The target was an Lrp/AsnC family transcriptional regulator from a Candidatus Bathyarchaeota archaeon: MIEAYVLLRIKPGQDRSVFRKVKKLKRVTEMDTVYGEYDLLIKVQVETMEDLDSFIFDTVRAIKGVERSTTLITIEPPVEGKGR

The starting binder was an antibody Fv: VH: QVQLVQSGAEVKKPGASVKVSCKASGYTFTEDDISWVRQAPGQGIEWMGWIDPEDGDTNYAQKVQGRVTMTTDRSTSTAYMDLRSLRSDDTAVYYCARDKDHYTRRSYYGGHMDVWGQGTTVTVSS VL: DVVMTQSPLSLPVTLGQPASISCRSSQSLRFNRSNTELNWFQQRPGQSPRRLIYKASTRASGVPDRFSGSGSGTDFTLKISRVEAEDVGFYYCMQTKYTPYTFGGGTKVEIK

This is the structural model for those sequences.
Amino acid sequence: MIEAYVLLRIKPGQDRSVFRKVKKLKRVTEMDTVYGEYDLLIKVQVETMEDLDSFIFDTVRAIKGVERSTTLITIEPPVEGKGR
Amino acid sequence: QVQLVQSGAEVKKPGASVKVSCKASGYTFTEDDISWVRQAPGQGIEWMGWIDPEDGDTNYAQKVQGRVTMTTDRSTSTAYMDLRSLRSDDTAVYYCARDKDHYTRRSYYGGHMDVWGQGTTVTVSS
Amino acid sequence: DVVMTQSPLSLPVTLGQPASISCRSSQSLRFNRSNTELNWFQQRPGQSPRRLIYKASTRASGVPDRFSGSGSGTDFTLKISRVEAEDVGFYYCMQTKYTPYTFGGGTKVEIK
């Protein structure tokens, strides 16, 4: 299971329509508006990197009003080493 | 005032099709989805799918996938649900409901069927 | 699919007494800090369902304040502080976080 956060920049005036479409996506488990150069932060869960790539490029970026996206893939924290 | 008015009752034989209409008034038809649900006699409520009138996008419940087509006519503000290859266990009251959203720059919430049609009884019998 | 489990299935109550209906989901319905995708509906005999509560605890317009919703995550409660004769009927919870949208099995409220 891969978790990723995706930041979306939305064309002015299309916030509601994009929010409505994004909320309907099964892979999206959380959705929050943000302040700054991006408008929307979503949390995504998929099984593989291929699924993530397909979801971002074929689904998310295909939504009318999405101008840019930036994907941040979470990583597991490093385990504290013991000896060498 | 927001209203959803559905077409009248239908009696069908197994294998036939039914098309139920849902005419919306009192709001901008393309702003909110329309969900379809059904309720068999003495039973609970089962969601069948939604349609987005803005672009025709649909989502169908797997149980009816392949037998249902949902459409809209924006010029008449009317949604349609066409169910094919009817079986006796399709006997139910069919409802349309508006999936109203609520949004601000800080949040979005949708899919809460705030207005319901009066229902359309479909009876499938030999 | 998200399974919605209501209890009790039948709830006979005395007029003027409180009623409480439980709804449990098989998955968390929390969408973010302020949004939980849980709704409550009332269906009076012979009528279409009507919305009572959305976002787990927000009362819909025109719904009397004797109705209240609470809960988060997977456990939800609808309360009627003082049952009136017009409250007879079926009550359903529904989740809208995941498609297919799913309803609880319903709770029949009737006057004892």

The site had two parts. A helix presented D15 and F19 among the basic residues R16, R20, K21, K23 and K24. Beyond the loop residue K26, a strand from T29 to T33 offered backbone groups for hydrogen bonding. The starting antibody met the helix mainly with acidic and aromatic VH side chains, and the strand with CDR-L1 and part of CDR-H3.

Binder residues are marked VH or VL and numbered sequentially along each chain; residues without a chain label belong to the target. Every structure and every effect on binding described here came from computation, and none was measured.

Round 1 introduced VL F31→L, and predicted affinity was higher. In CDR-L1, the phenylalanine had rested against target K23, T29, E30 and M31. Leucine gave up T29, kept the others, and formed a backbone-to-backbone hydrogen bond with M31. Nearby, VL R30 gained a salt bridge to target E30, VL E37 packed against K23, and VL K97 hydrogen bonded to the T29 backbone. The smaller side chain may have let the light chain settle more closely along the strand. This design became the current lead.

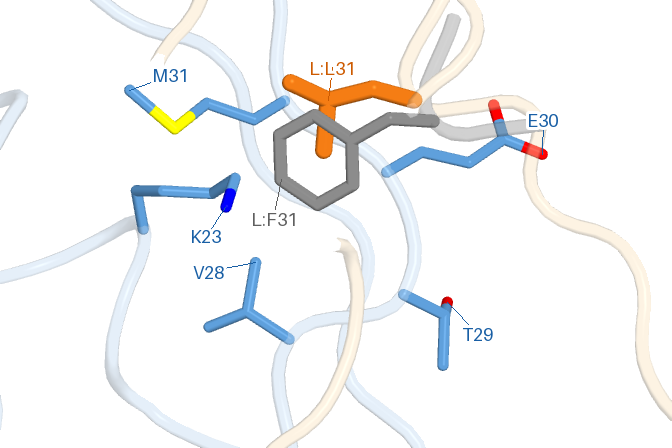
VL F31→L is shown beside target K23 and V28 to M31, with the old side chain gray, the new one orange and target residues blue. In every panel, a dashed line is a polar contact in that particular model; only those that persist from model to model count as bonds in the text.

Round 2 tried VH Y103→Q, which gave a poorer predicted binder. The CDR-H3 tyrosine had lain across target D15, R16 and F19. Glutamine hydrogen bonded to the R16 backbone but packed only against F19, and VH R106 lost contact with target Y35. A hydrogen bond apparently did not repay the loss of a broad ring on the helix, and the tyrosine stayed.

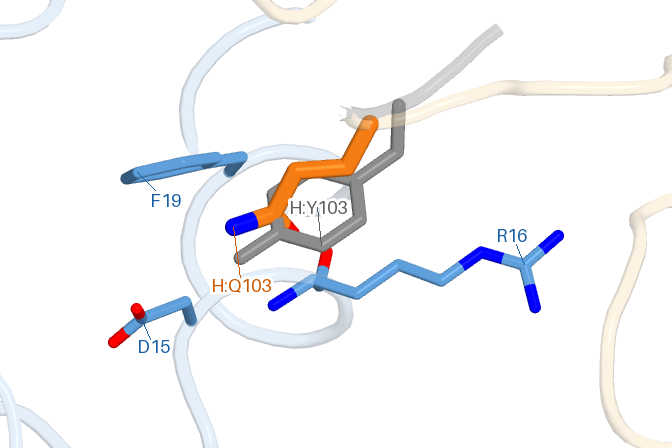
VH Y103→Q is shown with target D15, R16 and F19.

Round 3 combined VH E31→G + VH D101→E + VH G110→I, a set expected to enhance affinity. VH D101 had formed a salt bridge with R16; the longer glutamate packed against R16 and paired with both R16 and R20. VH G31 kept the backbone hydrogen bond to R20 but not that to R16, while VH position 110 still only grazed K23. An unfavorable approach of VH K100 to R16 disappeared, as did the VH D32 salt bridge to R16 and the packing of VL E37 against K23. The glutamate's reach was a plausible cause of the gain, though it was not tested alone. All three mutations were carried forward.

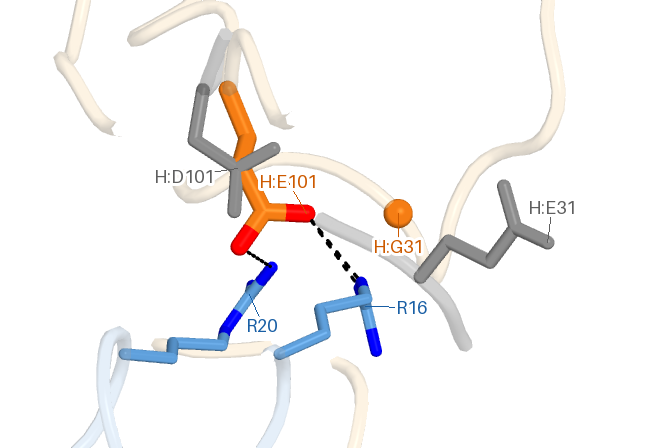
VH D101→E and VH E31→G are shown with target R16 and R20.

Round 4 made VH T30→Y + VH I110→Y + VH H112→W, and predicted affinity was much lower. VH Y110 packed against K23 and K24 and hydrogen bonded to K24, and the VL T96 backbone bonded to K23. VH Y30 and VH W112 made no lasting contact, where their predecessors had brushed R20 and K23, respectively. These contacts did not explain so large a loss, although three bulky rings may have been hard to accommodate. The set was dropped.

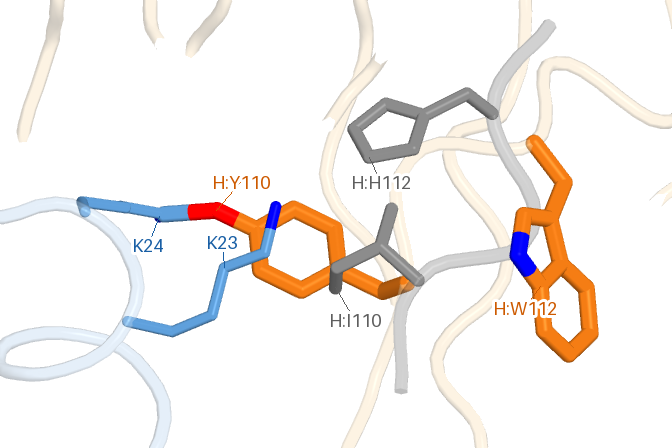
VH I110→Y and VH H112→W are shown with target K23 and K24.

In round 5, VL N32→I was predicted to be damaging. The asparagine had hydrogen bonded to the backbone of target M31 and leaned on target D32. Isoleucine, which has no polar side-chain group, lay against target L41 instead. Some contacts formed elsewhere, but VL L31 lost its K23 packing and its bond to M31, and VL K97 lost its bond to T29. This suggested that the asparagine held its neighbors in register with the strand, and it was retained.

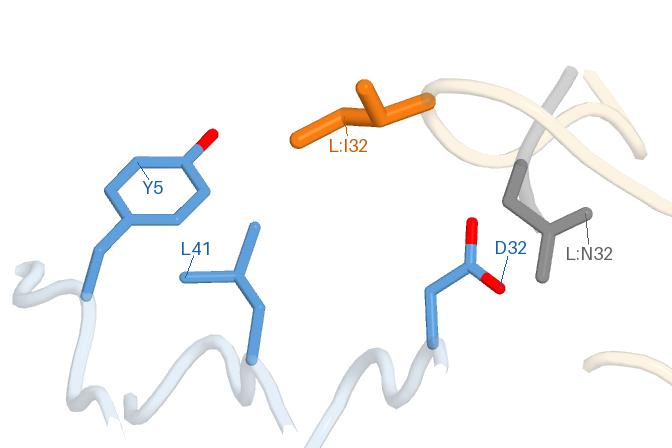
VL N32→I is shown near target Y5, D32 and L41, with the old binder laid onto the new pose.

Round 6 tested VH W50→Q + VH Y103→F + VH H112→Q, and the result was expected to be a weaker binder. VH F103 preserved the tyrosine's packing, but neither glutamine held on to the target. K24 lost both the VH W50 ring and its salt bridge with VH D52, while VH E101 and VL T96 gained contacts with R20 and K23, respectively. A looser CDR-H2 grip on K24 was one possible cause, but the three mutations could not be separated. None was kept.

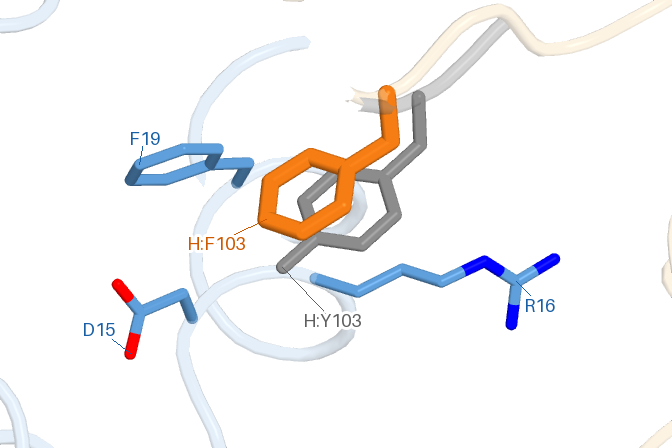
VH Y103→F is shown against target D15, R16 and F19.

In round 7, VH R106→K was predicted to be tolerated, with affinity about unchanged. Both residues hydrogen bonded to target T33 through backbone, which probably explained why exchanging one long basic side chain for another mattered little. The current lead kept its arginine.

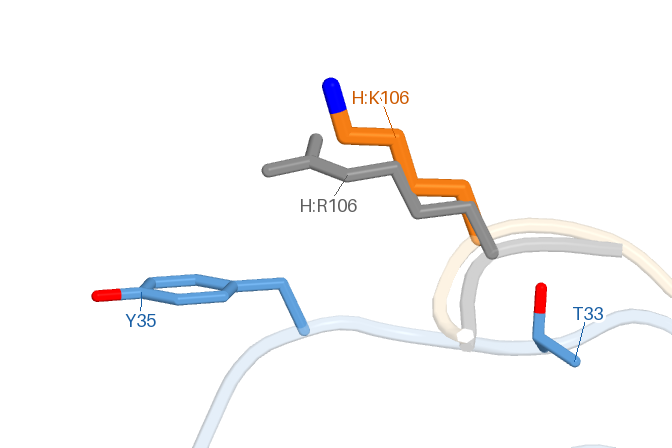
VH R106→K is shown with target T33 and Y35.

Round 8 made VH D32→E, which was expected to reduce affinity. Either acid at this CDR-H1 position only skimmed R20, so the contacts offered no explanation. Lengthening an acid near the basic helix was evidently no general recipe, and the aspartate stayed.

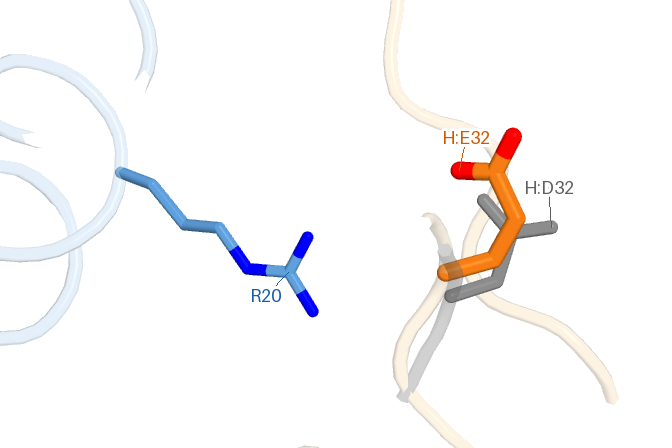
VH D32→E is shown near target R20.

Round 9 brought VH T30→D + VH H112→Y + VL Y101→F, and the combination was predicted to be advantageous. VH H112 had hardly reached K23, whereas the longer tyrosine hydrogen bonded to it. VH position 30 remained at the fringe of R20, and VL position 101 had no stable contact before or after. The new bond was the visible gain, and extra negative charge near the helix may also have helped, but neither was isolated. All three mutations entered the current lead.

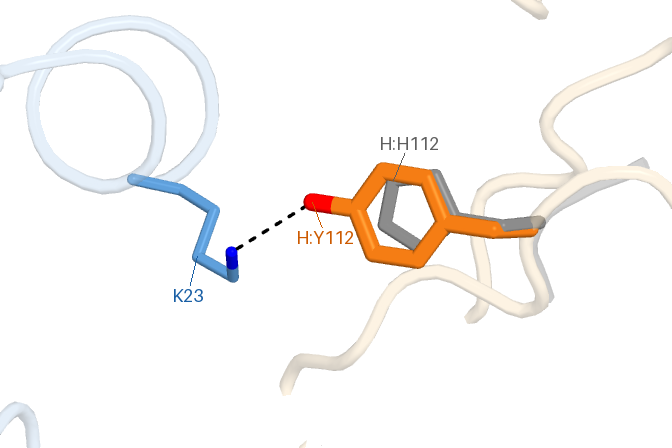
VH H112→Y is shown with target K23.

Round 10 tried VH D30→W + VL N32→L + VL E37→Y, giving a far poorer predicted binder. VH W30 stayed peripheral. VL L32 packed against target Y5 and L41 in place of bonding to M31, and VL L31 and VL K97 lost their hydrogen bonds to the strand, as in round 5. Replacing VL E37 also removed its salt bridge with K23. The light chain had lost polar anchors on both strand and helix, a likely reason for the size of the fall. The current lead stood.

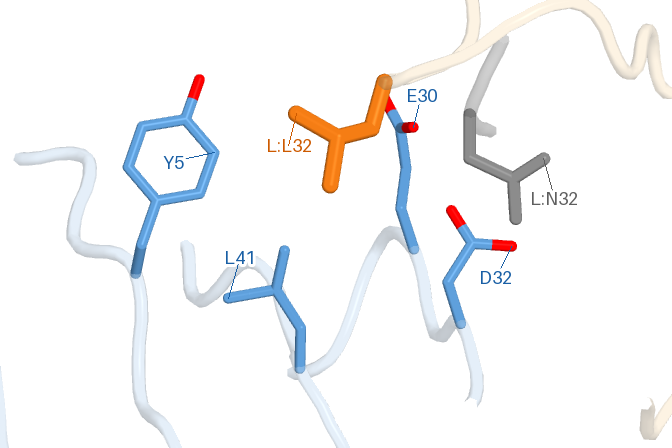
VL N32→L is shown with target Y5, E30, D32 and L41, with the old binder superimposed on the new pose.

With VH D33→H + VH Y108→L + VL Y98→F in round 11, predicted affinity was much lower. VH D33 had formed salt bridges with R20 and K24, but histidine offered only a hydrogen bond to K24. VH L108 reached F19 and R20 but, unlike the tyrosine, missed K23. VL F98 packed against T29, and new salt bridges joined VH D57 to K24 and VH R106 to D15. These gains seemingly could not offset losing a central acid and a large ring together, and the variant was discarded.

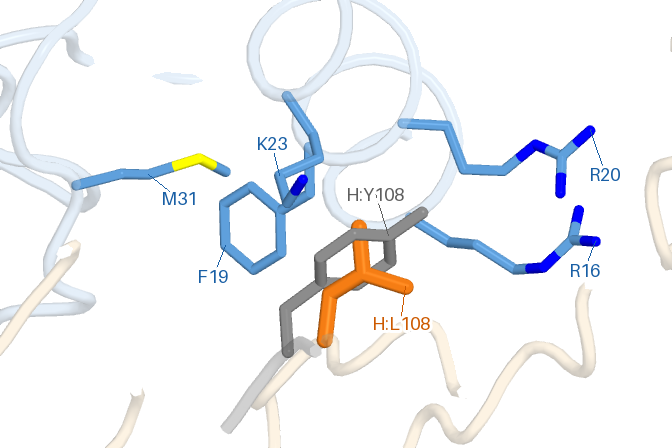
VH Y108→L is shown among target R16, F19, R20, K23 and M31.

Round 12 combined VH D30→E + VH Y103→W + VH Y112→E and was expected to yield a weaker binder. VH position 30 remained marginal, and VH W103 covered the same residues as the tyrosine. VH E112 scarcely met K23 despite its complementary charge, so the hydrogen bond there was lost. Placement may have mattered more than charge, though a poorer fit of the tryptophan could not be excluded. The current lead was unchanged.

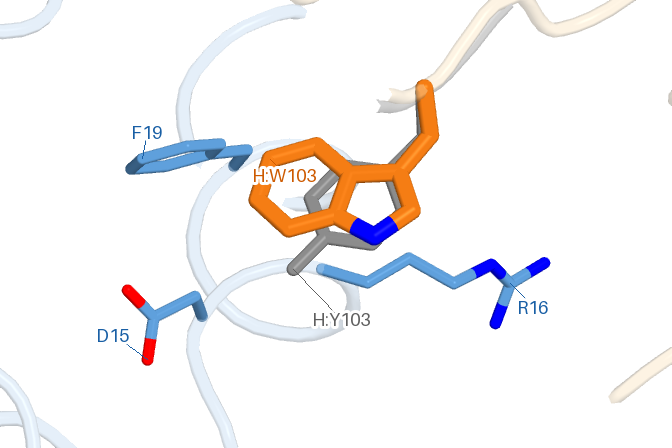
VH Y103→W is shown with target D15, R16 and F19.

Round 13 made the single mutation VH Y108→F, and predicted affinity was lower. Phenylalanine still lay against F19, R20 and K23, and even added M31. Because only the hydroxyl had been removed, that group appeared to be useful, although the contacts did not reveal how. The tyrosine was kept.

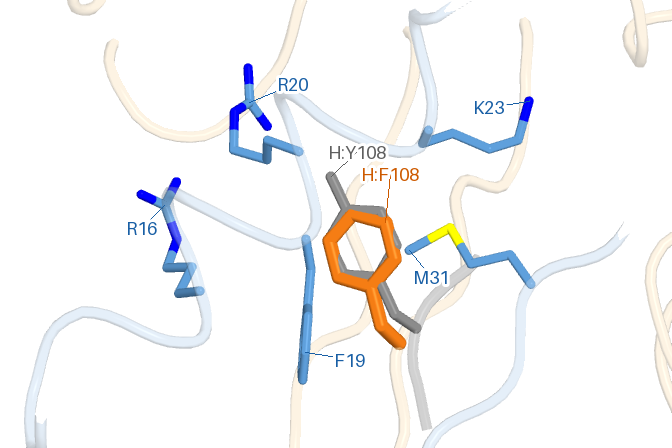
VH Y108→F is shown with target R16, F19, R20, K23 and M31.

In round 14, VH D32→E + VH D33→S + VL L31→N was predicted to be severely damaging. VH E32, already unfavorable alone, again only skimmed R20. VH S33 replaced the salt bridges to R20 and K24 with a hydrogen bond to K24. VL N31 kept only the packing against target E30, and the light chain's hydrogen bonds to M31 and T29 vanished, as did the bond from VH Y112 to K23. Despite gains that included a salt bridge from VL K97 to target E30, both halves of the interface seemed to suffer. Nothing was carried forward.

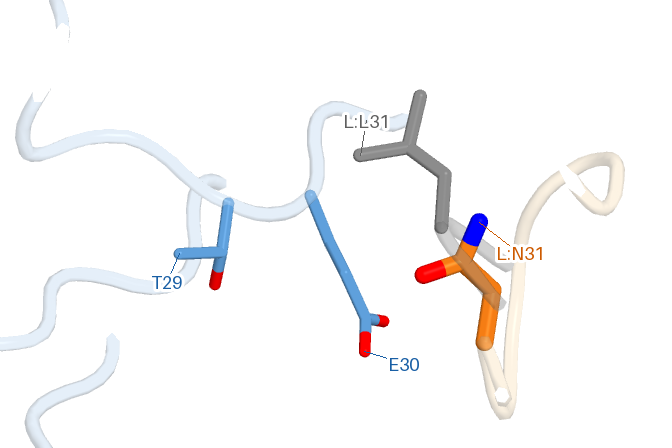
VL L31→N is shown by target T29 and E30, with the old binder overlaid on the new pose.

Round 15 tested VH G31→P + VH Y108→A + VL T99→H, which was expected to reduce affinity greatly. VH P31 lost the backbone hydrogen bond to R20, and VH A108 touched only F19. The salt bridges from VH D33 to R20 and VH E54 to R16 went too, along with the bond from VH R106 to T33, while VL H99 gained packing against K24. Removing the ring, constraining the backbone with proline, or both may have unsettled the network around R20. The set was rejected.

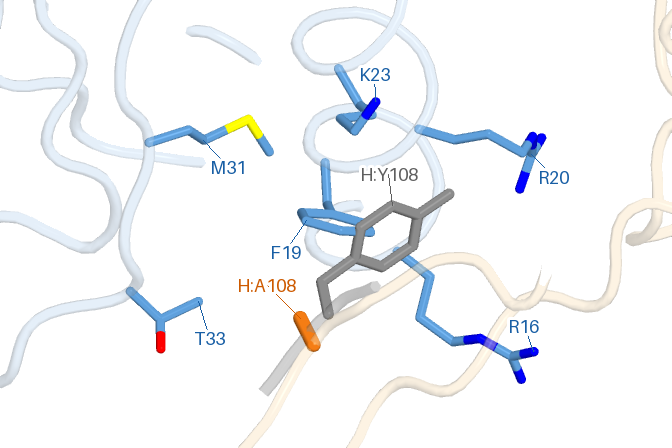
VH Y108→A is shown with target R16, F19, R20, K23, M31 and T33.

Round 16 made VH Y112→F + VL L31→F + VL K97→N, producing a much poorer predicted binder. Without a hydroxyl, VH F112 could not hydrogen bond to K23. The short VL N97 lost the lysine's packing and hydrogen bond at T29. VL F31 kept the backbone bond to M31, so that bond did not require leucine, although round 1 had favored leucine here. Each mutation could have contributed, and none was adopted.

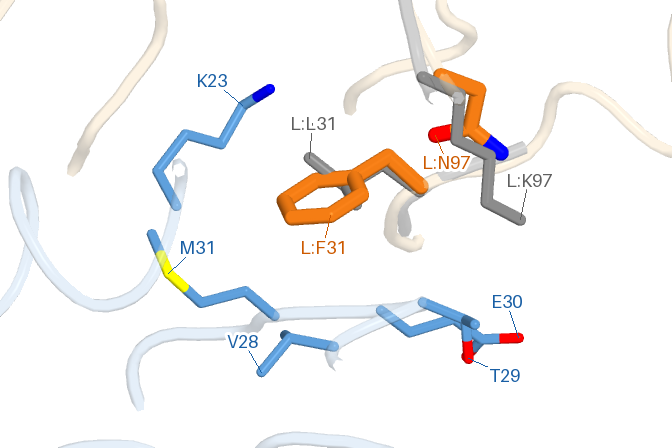
VL L31→F and VL K97→N are shown with target K23 and V28 to M31.

The best design overall was therefore the lead from round 9. It carried VH T30→D + VH E31→G + VH D101→E + VH G110→I + VH H112→Y + VL F31→L + VL Y101→F. Its predicted affinity was far higher than that of the starting antibody, and its interface was modelled with confidence.

Its sequence was: VH: QVQLVQSGAEVKKPGASVKVSCKASGYTFDGDDISWVRQAPGQGIEWMGWIDPEDGDTNYAQKVQGRVTMTTDRSTSTAYMDLRSLRSDDTAVYYCARDKEHYTRRSYYIGYMDVWGQGTTVTVSS VL: DVVMTQSPLSLPVTLGQPASISCRSSQSLRLNRSNTELNWFQQRPGQSPRRLIYKASTRASGVPDRFSGSGSGTDFTLKISRVEAEDVGFYYCMQTKYTPFTFGGGTKVEIK

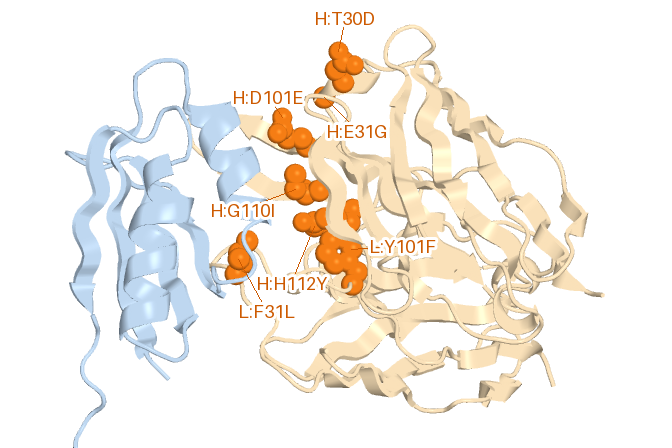
The whole final complex is shown with the target pale blue, the binder pale orange and the side chains that differ from the start as orange spheres.

On the helix, the predictions favored acids placed to reach the basic side chains: VH D33 and VH D52 for R20 and K24, VH E54 and VH E101 for R16 and R20, and VL E37 for K23. Among these charges they favored rings, with tyrosine preferred to glutamine at VH 103 and even to phenylalanine at VH 108. VH W50 against K24 and the VH Y112 hydrogen bond to K23 belonged to the same pattern, though their support came only from combined mutations.

Along the strand, the predictions favored hydrogen bonds to the target backbone, made by leucine at VL 31, asparagine at VL 32 and lysine at VL 97, with VL R30 pairing with target E30. VH 106 accepted either arginine or lysine. The changes to avoid, by these predictions, were aliphatic side chains at VL 32, a longer acid at VH 32, and combinations that neutralized VH D33 or VL E37, shrank VH Y108, or added several bulky rings at the rim.